Target, an NmrA-like domain-containing protein: MVNLATRTLHALGGWDTQVTVTSPADIGRLTTAIYLHQPRIVNEVVFVAGETTSYRQLAETVERVTQQTFSKAVHTLPALLDQLRTDPDNAMLRYRAAFARGDGVWWPMGDTWNARHHLPTQDIAGWLQAAR

Starting minibinder: DLYGPVKVVVRAAPSGDPDDNIVIVRDPLDGVVGVLVRLSKERLRFEFANPNVPDIEYLVEDFQ

A model of the two together, with the target as the first chain:
Amino acid sequence: MVNLATRTLHALGGWDTQVTVTSPADIGRLTTAIYLHQPRIVNEVVFVAGETTSYRQLAETVERVTQQTFSKAVHTLPALLDQLRTDPDNAMLRYRAAFARGDGVWWPMGDTWNARHHLPTQDIAGWLQAAR
Amino acid sequence: DLYGPVKVVVRAAPSGDPDDNIVIVRDPLDGVVGVLVRLSKERLRFEFANPNVPDIEYLVEDFQ
Repeated sequence: MVNLATRTLHALGGWDTQVTVTSPADIGRLTTAIYLHQPRIVNEVVFVAGETTSYRQLAETVERVTQQTFSKAVHTLPALLDQLRTDPDNAMLRYRAAFARGDGVWWPMGDTWNARHHLPTQDIAGWLQAAR
Repeated sequence: DLYGPVKVVVRAAPSGDPDDNIVIVRDPLDGVVGVLVRLSKERLRFEFANPNVPDIEYLVEDFQ
């Protein structure tokens, strides 16, 4: 997806494929909030997400905020499936192929626990500023 | 790095004490993203499965 250290961007499926992104900080914070929530949540699965965007919009935001040019690659589903034919147990290829299918891997934000409880999330720009 | 969407799985511990609830975060393919560990009455740590992502500590009082 995005690697700030190597300045690389990977679109899975295509540039218009949708993806929901969640920062590590939000994952930790929201998981803790869920655990401590009153009344206590137990024996449930709770959906959490930060922001839903396209890989194109993600790339544009990253380059605009960082003022840097990133190396970009697209991983189409046909190409990933061809690679999996010769390396079928490759976990990275299986992960990328899953994200490249159909309209992408995304959840409606209104169905997330964080949205229902009016909890803010770190947007892509905020995550980029915090990555210092 | 950024993660995709995640699901927080909360299960009761054998003790029945909600403070002992088992909390695992999974990706859409059910791979483990991380676990929440209760260190004490006051402190928690979120441990990422990816060793290159630093763990994050929290104070219970900050969520009051």

The site combines a target strand, N43 to V48, with a helical face running from P24 to L36. The binder's first strand pairs with that strand through backbone hydrogen bonds, while its other strands cover the helix. All structures and effects on binding described here are computed, not measured.

The first candidate, P5L with V6I, probably binds the target more tightly. Unlike proline, leucine has a backbone NH, and loop residue 5 now hydrogen-bonds with target T20 and packs against F47. In the first strand, the larger I6 keeps target I27 and V48 and adds T22. Either substitution could be responsible, and both enter the working design.

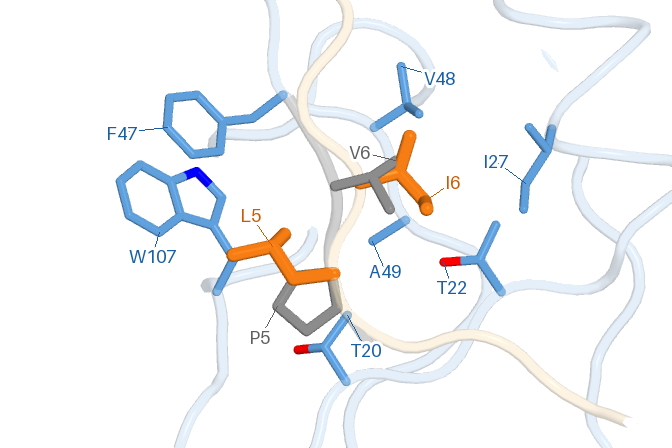
P5L and V6I near target T20, T22, I27 and F47, with old side chains gray, new ones orange and target residues blue. Throughout, dashed lines are the polar contacts of just the one model drawn; the text follows the consensus of the predictions, so the two can differ.

The model says that D1S with V53T strengthens the interface. Binder residue 1 only grazes the target in either form, and loop residue 53 rests on target P24 as before, so the contacts leave the gain unexplained. Both substitutions are kept.

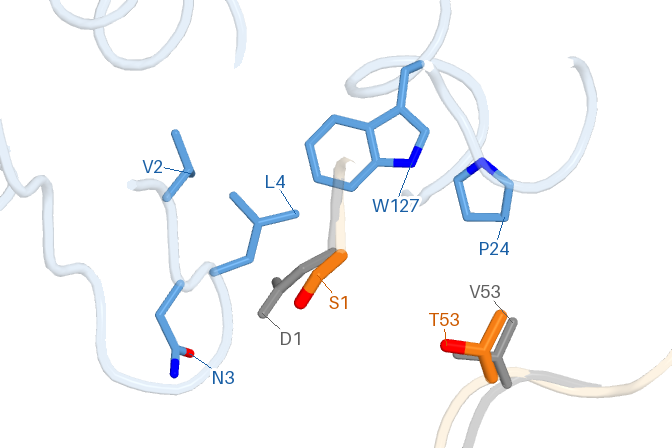
D1S and V53T with target V2, P24 and W127.

The predicted binding call for D30G with V35T is a gain. Neither position, in a loop and the third strand respectively, contacts the target steadily, which suggests an indirect effect. Binder L5 loses its hydrogen bond to target T20 but gains V105 and W106, and binder L44 reaches target L36. Both substitutions join the working design.

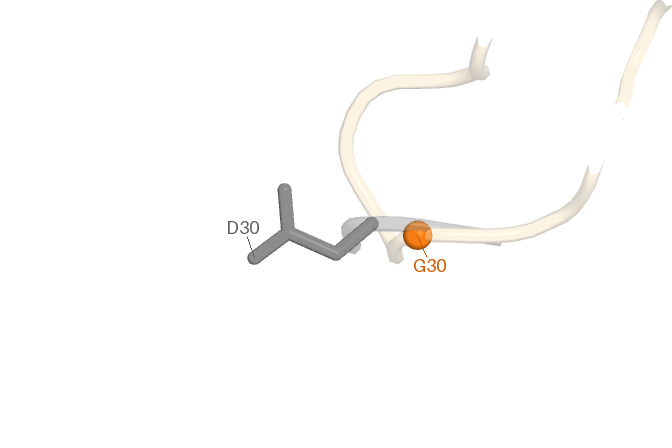
D30G, with no target residue close enough to draw.

Here L2H and D20M are examined, and predicted binding is greatly diminished. Leucine 2 lies against target S23 and W127, whereas histidine takes up contacts with target T22 and I27, which binder Y3 loses. Loop residue 20 only brushes target Y35 either way, so the rearranged N-terminus is the likelier cause. Neither substitution is kept.

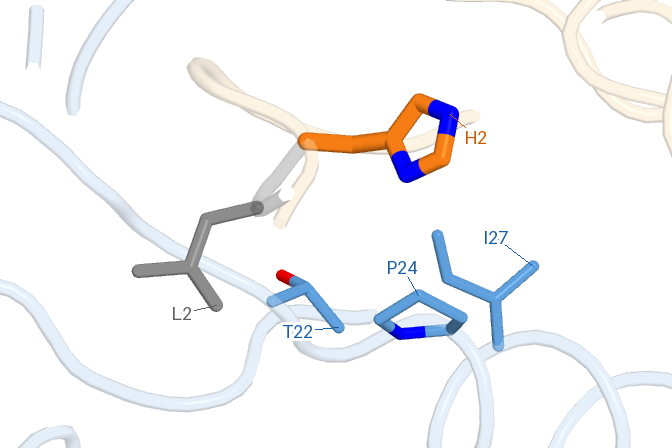
L2H with target T22, P24 and I27, the old binder overlaid on the new pose.

The computed affinity of the L2A, L29F candidate comes out behind the working design. Alanine appears too short to maintain packing against target S23 and W127. In its loop, binder F29 keeps target F99 but trades Y95 for A98 and V105. The two effects cannot be separated, and the pair is dropped.

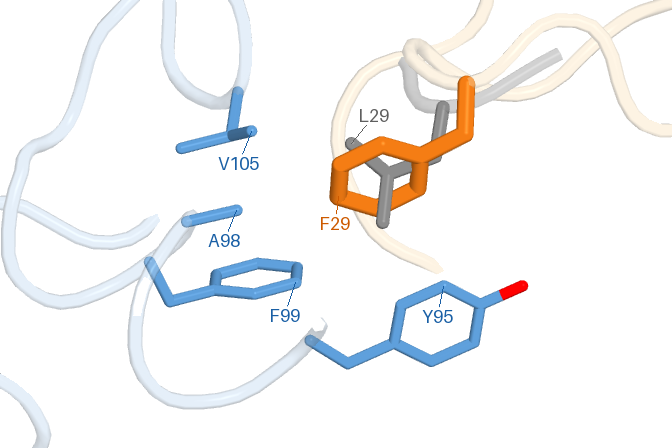
L29F with target Y95, A98, F99 and V105.

Adding A12L and F46R should make binding much weaker. In the working design, the A12 backbone hydrogen-bonds to target N43, and F46, in the fourth strand, covers target I27, G28 and T31. The candidate cannot be placed reliably, so its contacts are unknown, although burying a charge on this largely nonpolar patch is a plausible penalty. It is set aside.

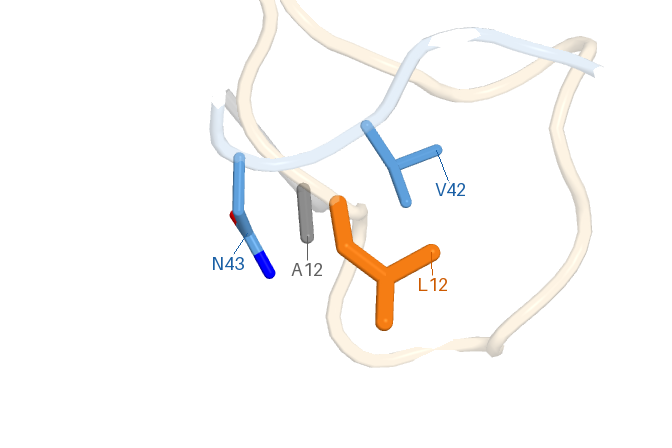
A12L with target V42 and N43.

Reverting two positions with S1D and L5P probably leaves the binder holding the target far less tightly. Residue 1 stays peripheral. Proline gives up target F47 and W106 while picking up F99, and binder I6 loses target T22. The rigid ring may seat this segment less well, and the working design keeps S1 and L5.

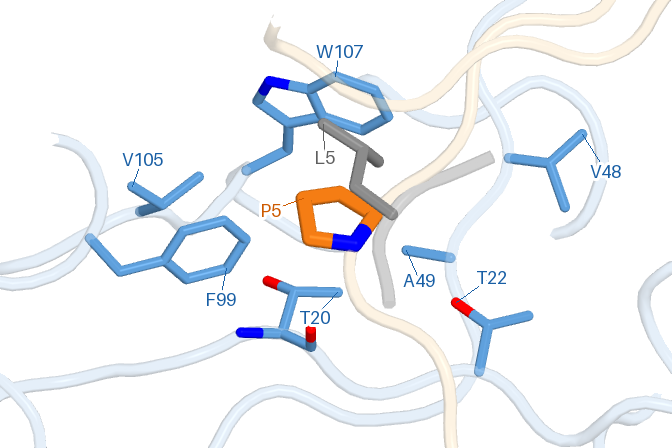
L5P with target T20, F99, V105 and W107.

According to the model, Y3I with L5P weakens the interface. Binder I3 retains the tyrosine's contacts with target T22, P24 and I27, but proline again forfeits target F47 and W106. Backbone hydrogen bonds from binder G4 to target T22 and binder I6 to target V48 also disappear, suggesting a looser entry into the strand. Neither substitution is adopted.

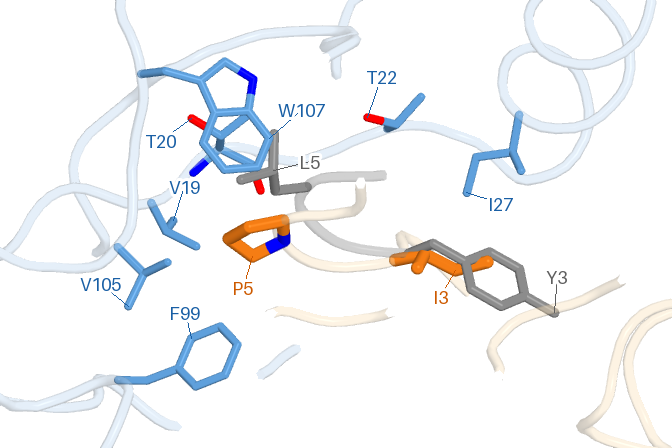
L5P and Y3I with target T20, T22, I27 and W107.

For L5W with L29V, the computed binding call is a loss. Tryptophan meets the same target residues as leucine, yet binder I6 and V8 lose target T22 and T31 respectively, perhaps displaced by its bulk. The shorter V29 keeps target Y95 but no longer reaches F99. Both leucines stay.

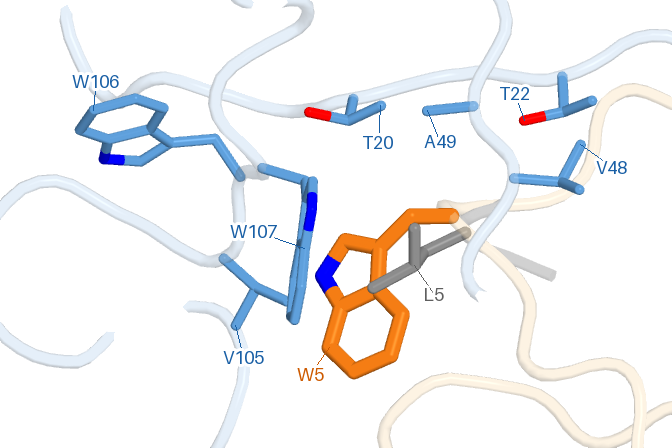
L5W with target T20, V105, W106 and W107.

When V10Y and L29Y are examined together, modelled binding is sharply diminished. Binder Y10 preserves the strand pairing and extends beyond target V42 to I34, Y35 and I41. However, binder Y29 leaves target Y95 and F99, and binder L5 loses target T20, V105 and W106. These losses seem to outweigh the added contacts, and the candidate is discarded.

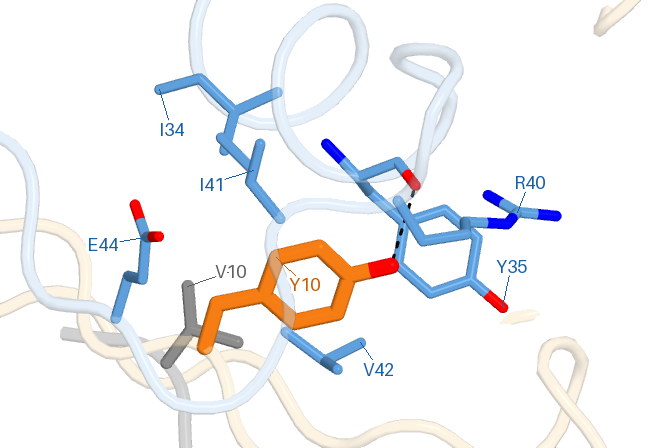
V10Y with target I34, Y35, I41 and V42.

In predicted affinity, the V8W, F46S candidate falls far behind the working design. Binder V8 normally sits against target T31 and I34, and binder F46 covers the adjoining helix surface. No dependable bound arrangement emerges for the candidate. Tryptophan may crowd the strand, or serine may leave the helix uncovered. Neither is retained.

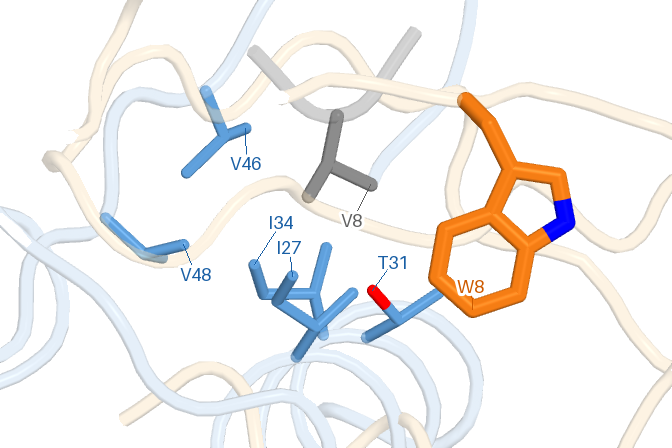
V8W with target T31, I34 and V46, the candidate overlaid on the earlier design's pose.

Introducing L5P and A12E is expected to make binding much weaker. Proline once more lacks target F47 and W106, while binder E12 loses the backbone hydrogen bond to target N43. Both ends of the first strand may therefore be loosened, and the working design is unchanged.

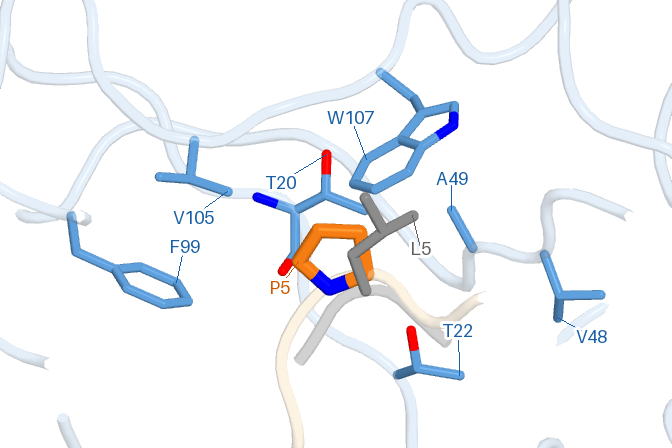
L5P with target T20, T22, V105 and W107.

With R11I and P28F, the binder probably holds the target less tightly. Strand residue 11 makes little contact in either form. Loop residue F28 adds target F99 to V105, but binder L5 loses target T20, V105 and W106, so the new ring may disturb its neighbour on this patch. The pair is not carried forward.

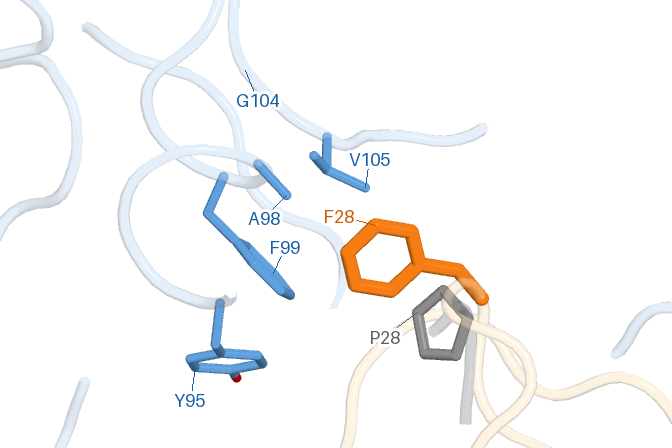
P28F with target Y95, F99 and V105.

The model says that S1Q with R11I leaves the interface about as strong as before. Both positions remain marginal, residue 1 near target P24 and W127 and residue 11 near target N43. Nearby changes may offset each other, as binder V10 gains target Y35 but loses V42 and a hydrogen bond with E44. The working design stands.

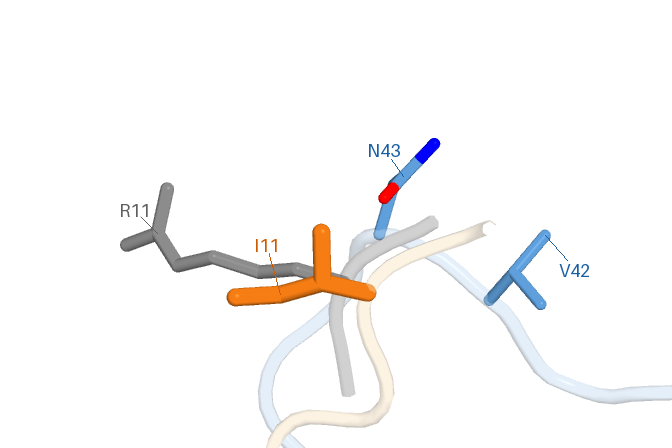
R11I with target V42 and N43.

The modelled binding call for L2Q with K7L is a loss. The polar Q2 only skims target W127, against which leucine packs. In the first strand, binder L7 keeps target F47 and exchanges V45 for T20 and W107, while binder L5 loses target V105 and W106. Either substitution could carry the cost, and both are dropped.

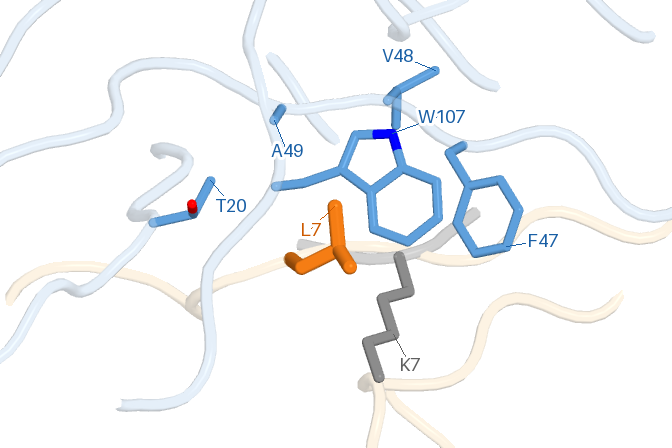
K7L with target T20, F47 and W107, the old binder overlaid on the new pose.

Here L2F and L36F are examined, and predicted binding is essentially unaffected. Binder F2 keeps target W127 and reaches V2, V21 and I124. In the third strand, binder F36 adds target T32 to T31 and Y35. Binder V8 and V23 meanwhile lose target T31 and Y35 respectively, possibly cancelling any benefit. Neither substitution is kept.

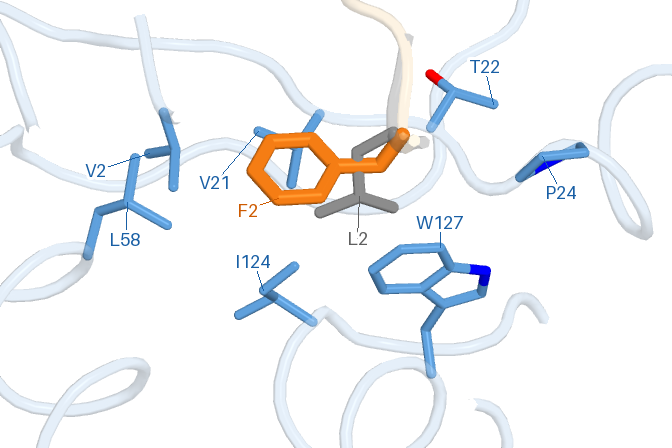
L2F with target V2, V21, I124 and W127.

The best design overall carries D1S, P5L, V6I, D30G, V35T and V53T. Its interface is modelled with confidence, and it is predicted to bind far better than the starting minibinder.

Final sequence: SLYGLIKVVVRAAPSGDPDDNIVIVRDPLGGVVGTLVRLSKERLRFEFANPNTPDIEYLVEDFQ

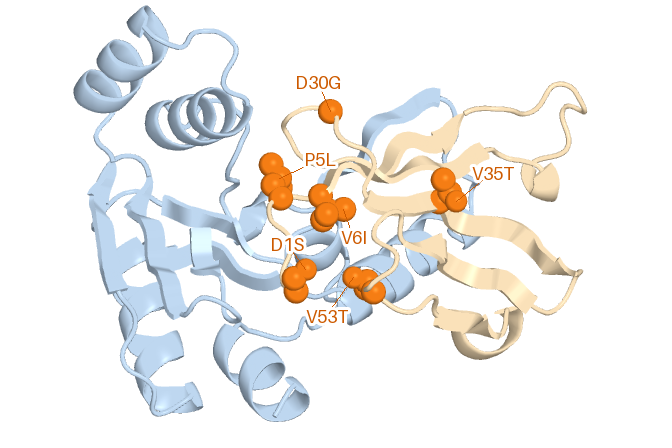
The final complex, with the target pale blue, the binder pale orange and side chains that differ from the start as orange spheres.

The predictions favor a binder whose first strand pairs with target N43 to V48, using aliphatic side chains at I6, V8 and V10 and followed by a small A12. Ahead of that strand, they favor leucine at position 5, against target T20, F47 and V105 to W107, and a sizeable nonpolar residue at position 2, leucine or phenylalanine, against target W127. Binder L29 bridges target Y95 and F99. Binder L36, L44, F46, F48, Y58 and F63 supply a hydrophobic cover for the target helix, and binder D19 forms a salt bridge with target R40.

Because substitutions come in pairs, individual preferences remain inferences. The predictions argue against proline or tryptophan at binder position 5, small or polar residues at 2, charged or small polar residues at 46, large aromatics at 8, 10 and 28, and replacement of A12 or L29. Extra contacts from a larger side chain appear to bring no benefit when other binder residues lose their own packing.